The target was a TIGR00299 family protein from Bacillota, possibly a single domain of it. Its binding site was largely helical, bordered by a short stretch of strand and adjoining loops, and it mixed hydrophobic side chains with charges of both signs.

Target sequence: MGKILYFDCLGGLSGDMTLGALLDLGVEKDIFIGELDKLNVEGFSLDINKKRKDGISATDVYVHIDENLVYPKRNLNDIINIIDESLISQRAKEIGKSIFILVAESEARVHGQPVEDIFFHEIGALDSIVDIMGASICIDLLDVDKVYASPIHLGTGFIECANGIIPIPAPATVEVLKDVPIYQTNIKTELVTPTGAAIIKTIAENFISMPKMTIKRVGYGSGKKNLPIKNLLRVIIGEEVVN

Starting binder, a nanobody of 126 residues: EVQLVESGGGLVQPGGSLRLSCAASGFTFGLRDWIHWVRRAPGKGEELVARITPRTGRTYYADSVKGRFTISADISKNTAYLQMNSLRVEDTAVYYCARATKPSMSSDSLRVITHWGQGTLVTVSS

Residues are numbered sequentially along each chain, without an antibody numbering scheme. The structures and binding effects described here, however plausible, were computed and not measured.

## Candidate 1: position 32

With tyrosine in place of Arg32 in CDR1, the binder was expected to bind less tightly. The arginine had rested against the target's helical Ile101 and Leu102 and formed a salt bridge with Glu105. The variant could not be placed reliably, so a poor fit for the rigid ring was only a possibility.

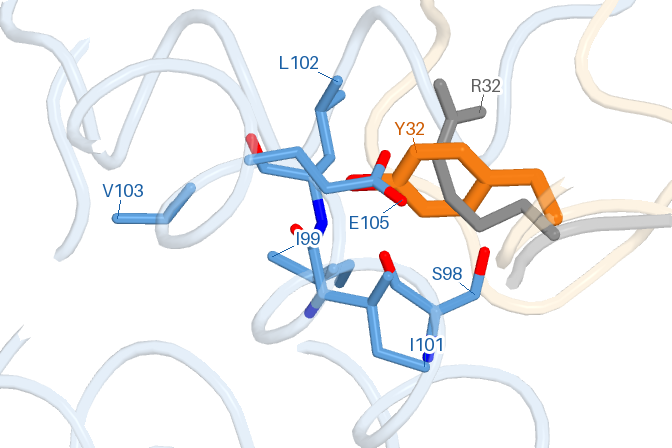
Tyrosine (orange) in place of Arg32 (gray), overlaid on the earlier pose, with target residues including Ile101, Leu102 and Glu105 in blue. Each close-up shows one of several predicted models, with close polar atoms joined by dashes; the text follows the consensus of the predictions, so the two can differ.

## Candidate 2: position 104

Lysine in place of Ser104 in CDR3 was evaluated for its effect on binding, and the prediction was unfavorable. Serine had only grazed the target's Arg91 and Ile95. No dependable structure emerged, though a long cation might have been unwelcome near Arg91.

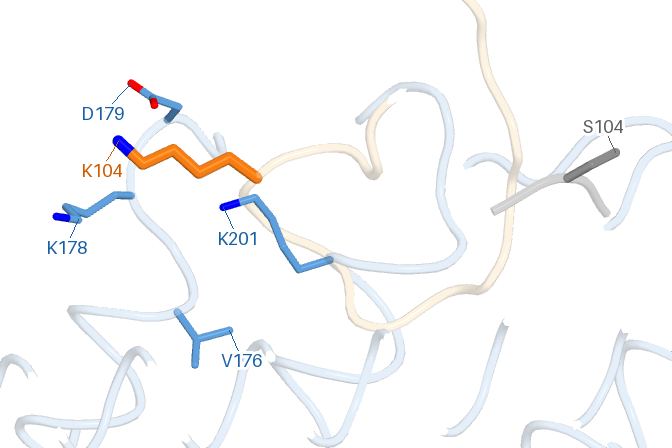
Lysine in place of Ser104, overlaid on the earlier pose, with target Lys178, Asp179 and Lys201.

## Candidate 3: positions 105 and 111

With glycine in place of Met105 and serine in place of Arg111, both in CDR3, the predicted affinity fell. Methionine had nestled among the target's hydrophobic Ile95, Val147 and Ile203, while arginine had lain against Lys146 and hydrogen-bonded to the Asp145 backbone. The new arrangement was uncertain, and neither mutation was tested alone.

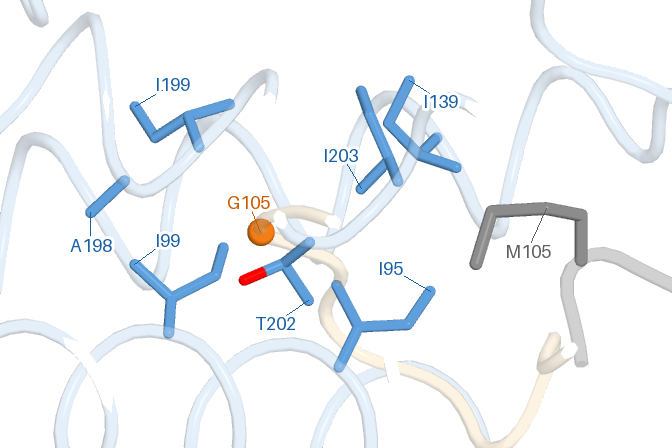
Glycine in place of Met105, overlaid on the earlier pose, with target Ile95, Thr202 and Ile203.

## Candidate 4: position 32

Relative to the best design so far, still the starting one, glycine in place of Arg32 weakened the modelled association. The complex was poorly defined, but glycine presumably left nothing to engage the target helix around Ile101.

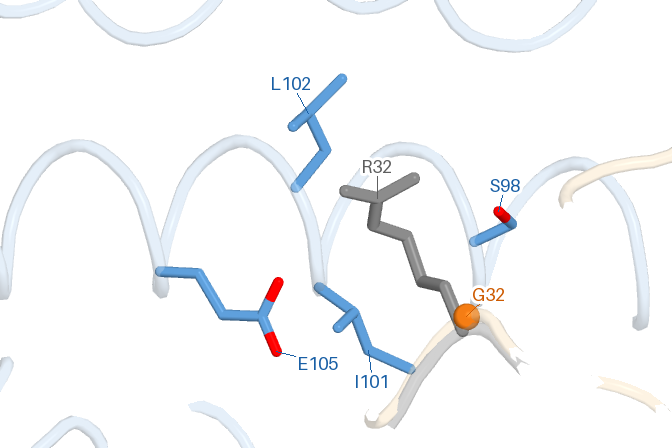
Glycine in place of Arg32, overlaid on the earlier pose, with target Ser98, Ile101, Leu102 and Glu105.

## Candidate 5: positions 31 and 106

The variant with glycine in place of both Leu31 in CDR1 and Ser106 in CDR3 was predicted to bind worse. Leucine had leaned on the target's Ile101, whereas serine had merely brushed Arg91 and the loop from Asp143 to Asp145. Without a trustworthy structure, lost hydrophobic contact and looser binder loops were both plausible causes.

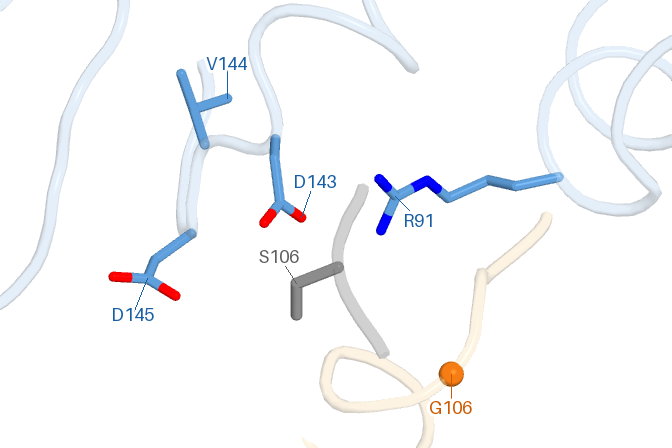
Glycine in place of Ser106, overlaid on the earlier pose, with target Arg91, Asp143, Val144 and Asp145.

## Candidate 6: position 102

With tyrosine in place of Lys102 in CDR3, the binder was expected to hold less tightly. Lysine had hydrogen-bonded to the backbone of the target's Lys201 and Ala204, at a helix end where exposed carbonyls suit an ammonium group. Tyrosine probably could not substitute, although its placement was unresolved.

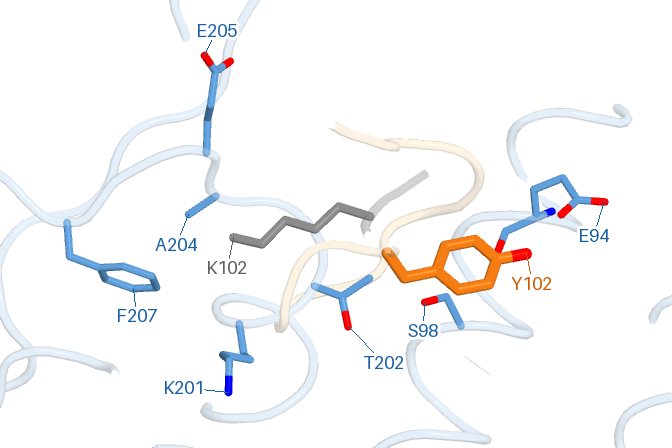
Tyrosine in place of Lys102, overlaid on the earlier pose, with target Lys201, Thr202 and Ala204.

## Candidate 7: position 58

Aspartate in place of Arg58 in CDR2 was evaluated, and the computed effect on binding was favorable. Arginine had formed a salt bridge with the target's Asp84 while sitting near the like-charged Lys97. Aspartate reversed this, pairing with Lys97 beside Asp84, which suggested that Lys97 was the more useful partner. Elsewhere, binder Trp34 gained contact with target Ser98, and binder Pro103 lost contact with target Glu94. The mutation was carried forward.

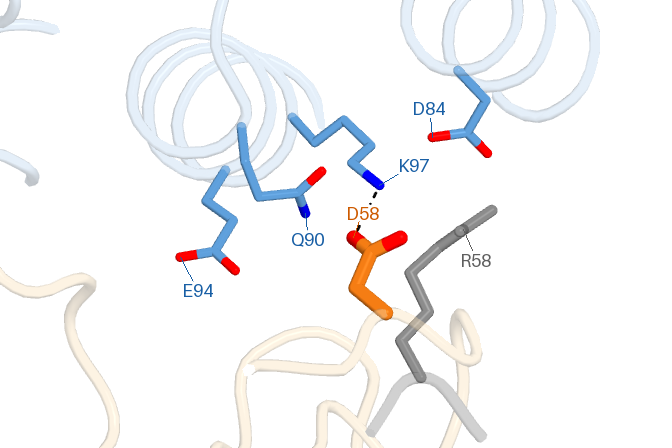
Aspartate in place of Arg58, with target Asp84, Glu94 and Lys97.

## Candidate 8: position 104

With lysine in place of Ser104, now alongside Asp58, the predicted affinity fell again. Serine had made only glancing contact with the target's Arg91. Crowding or repulsion remained possible, but there was no reliable structure to distinguish them.

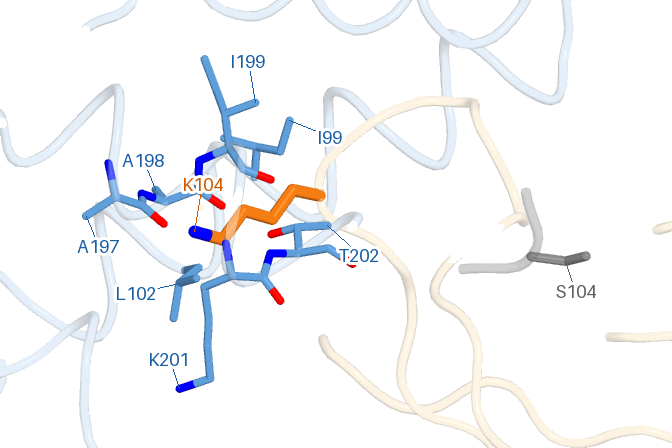
Lysine in place of Ser104, overlaid on the earlier pose, with target Leu102, Lys201 and Thr202.

## Candidate 9: position 106

Relative to the best design so far, arginine in place of Ser106 greatly strengthened the modelled association. Where serine had skimmed the surface, arginine lay along the target's Asp143 and Asp145, formed salt bridges with both and hydrogen-bonded to the Asp143 backbone. Matching this acidic loop apparently outweighed the nearby positive charge of target Arg91. The mutation was kept.

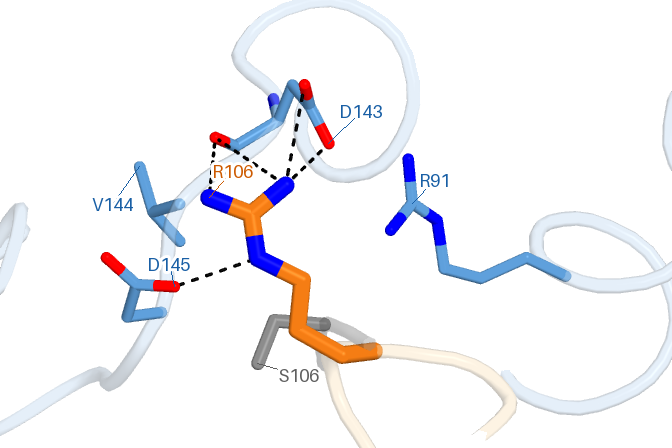
Arginine in place of Ser106, with target Arg91, Asp143 and Asp145.

## Candidate 10: position 105

The variant with arginine in place of Met105 was predicted to bind far worse. No convincing binding geometry was found. The target's Ile95, Val147 and Ile203, which had accommodated methionine, probably offered little compensation for stripping water from a charged group.

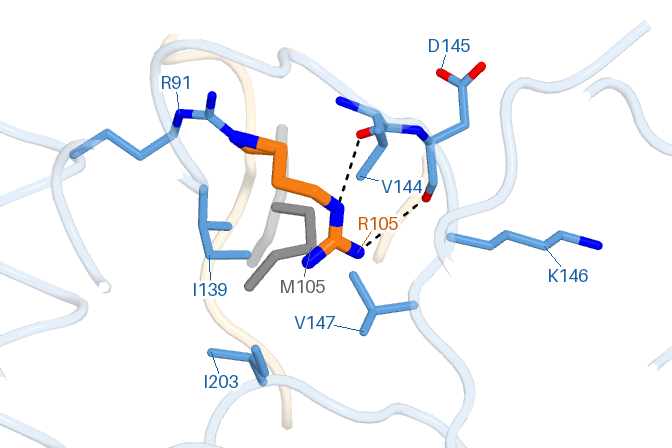
Arginine in place of Met105, with target Val144, Val147 and Ile203.

## Candidate 11: position 58

With threonine in place of Asp58, the binder was expected to bind much less tightly. Threonine touched the target's Glu94 and avoided the repulsion from Asp84, but gave up the salt bridge to Lys97. Together with the arginine result, this pointed to a preference for negative charge here.

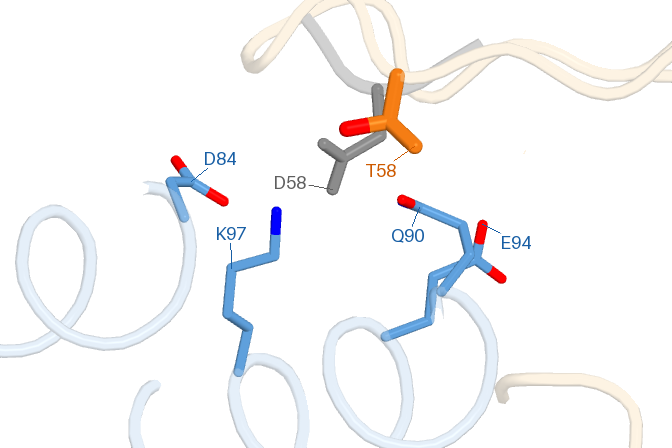
Threonine in place of Asp58, with target Asp84, Glu94 and Lys97.

## Candidate 12: position 105

Alanine in place of Met105 was assessed for its effect on binding, and the prediction was unfavorable. The backbone hydrogen bond to target Arg91 survived, and binder Ser104 gained its own. However, alanine met the target's Val144 and Asp145 instead of Ile95, Val147 and Ile203, suggesting that hydrophobic reach mattered.

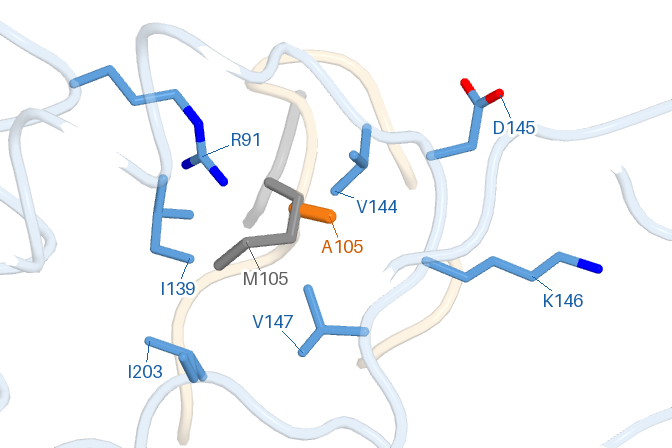
Alanine in place of Met105, with target Arg91, Val144, Asp145 and Val147.

## Candidate 13: position 106

With tyrosine in place of Arg106, the computed affinity fell sharply. The variant's position on the target was uncertain, but a neutral ring could not reproduce the salt bridges to Asp143 and Asp145. Bulk alone thus seemed unlikely to explain arginine's advantage over serine.

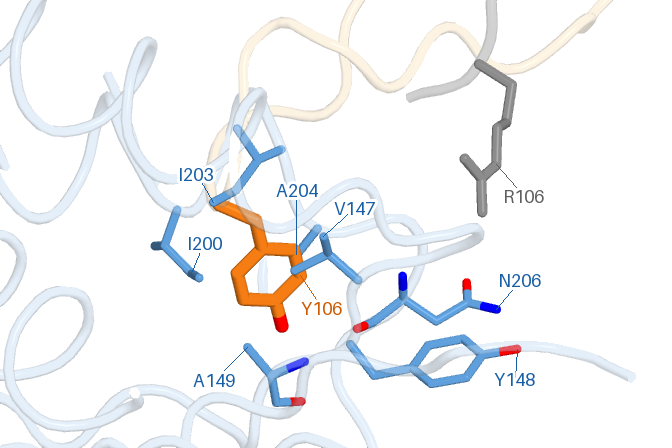
Tyrosine in place of Arg106, overlaid on the earlier pose, with target Val147, Tyr148 and Ile203.

## Candidate 14: position 31

Relative to the best design so far, aspartate in place of Leu31 weakened the predicted association. Hydrophobic contact with the target's Ile101 gave way to a like charge near Glu105. The disturbance appeared to spread, as binder Arg32, Pro103 and Met105 lost contact with target Ile101, Ser98 and Ile95, respectively.

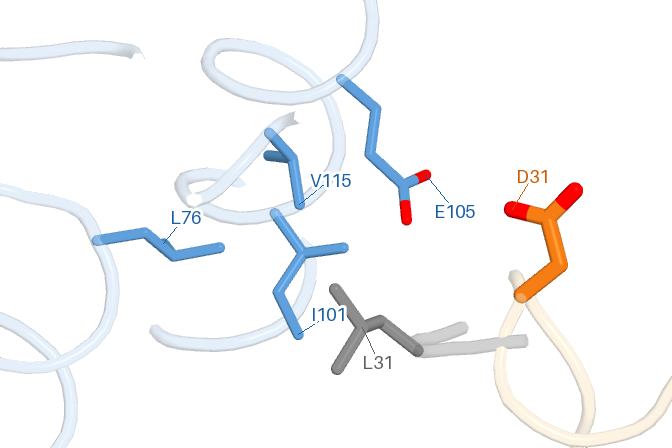
Aspartate in place of Leu31, with target Ile101 and Glu105.

## Candidate 15: position 32

The variant with asparagine in place of Arg32 was predicted to bind better. It gave up the target's Leu102 and the Glu105 salt bridge, but kept Ile101 and settled against Ser98, hydrogen-bonding to its side chain and backbone. A compact amide seemed to suit this helix better than arginine, or than tyrosine and glycine had in the starting design. The mutation was retained.

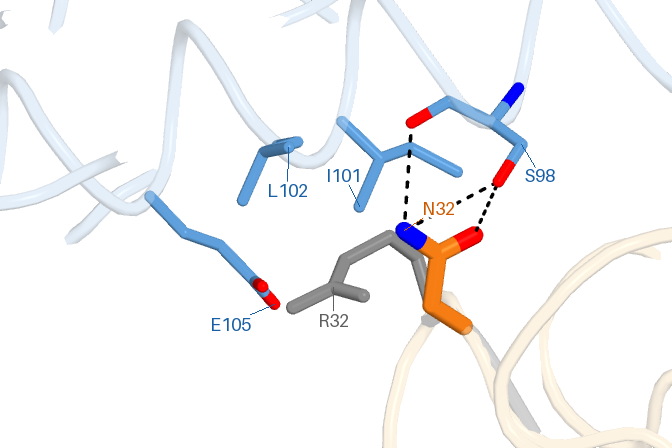
Asparagine in place of Arg32, with target Ser98, Ile101, Leu102 and Glu105.

## Candidate 16: positions 107 and 111

With leucine in place of Ser107 and serine in place of Arg111, both in CDR3, the binder was expected to bind more tightly. Ser107 had lacked a steady partner, and leucine only brushed the target's Glu94. Arg111 had by then formed a salt bridge with target Glu205 while lying against the like-charged Lys146; serine hydrogen-bonded to Glu205 without that repulsion. Binder Asp58 also gained contact with target Glu94, as did binder Met105 with Asp145 and Lys146. Both mutations were kept, and neither could be credited alone.

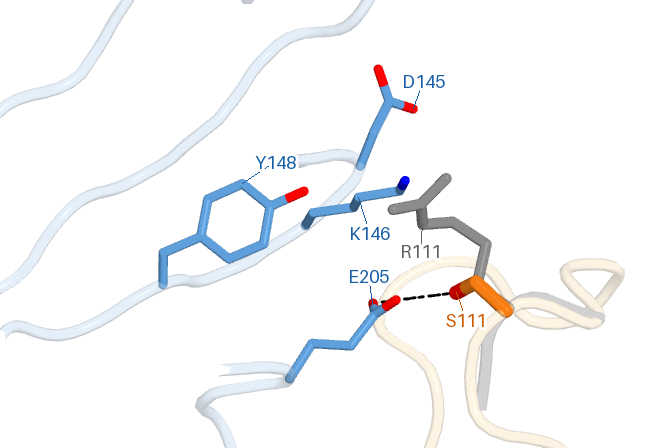
Serine in place of Arg111, with target Asp145, Lys146 and Glu205.

## The design and its target

Candidate 16 was the best overall, with predicted binding far better than the start. It carried Asn32, Asp58, Arg106, Leu107 and Ser111, and its interface was modelled with confidence.

Final sequence: EVQLVESGGGLVQPGGSLRLSCAASGFTFGLNDWIHWVRRAPGKGEELVARITPRTGDTYYADSVKGRFTISADISKNTAYLQMNSLRVEDTAVYYCARATKPSMRLDSLSVITHWGQGTLVTVSS

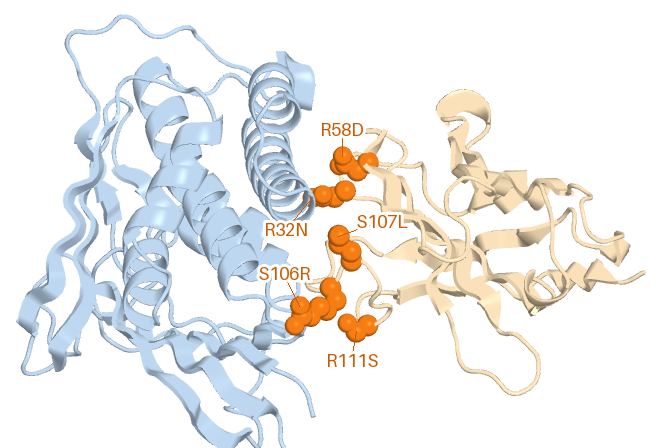
The final complex, with the target pale blue, the binder pale orange and side chains that differ from the start as orange spheres.

In CDR3, the predictions favored a long hydrophobic side chain at 105 reaching the target's Ile95, Val147 and Ile203, arginine at 106 against the acidic loop, and lysine at 102 by the helix end. Leucine at 107 and serine at 111 were favored as a pair. In the other binder loops, they favored an acid at 58 facing target Lys97, a hydrophobic residue at 31 on Ile101, and a compact hydrogen-bonding residue at 32 beside Ser98. Binder Trp34, Arg51, Pro103 and Val112 also contacted the target but were never varied.

The predictions argued against charging or shortening position 105, lysine at 104, an acid at 31, arginine or threonine at 58, glycine at 32, and tyrosine at 32, 102 or 106.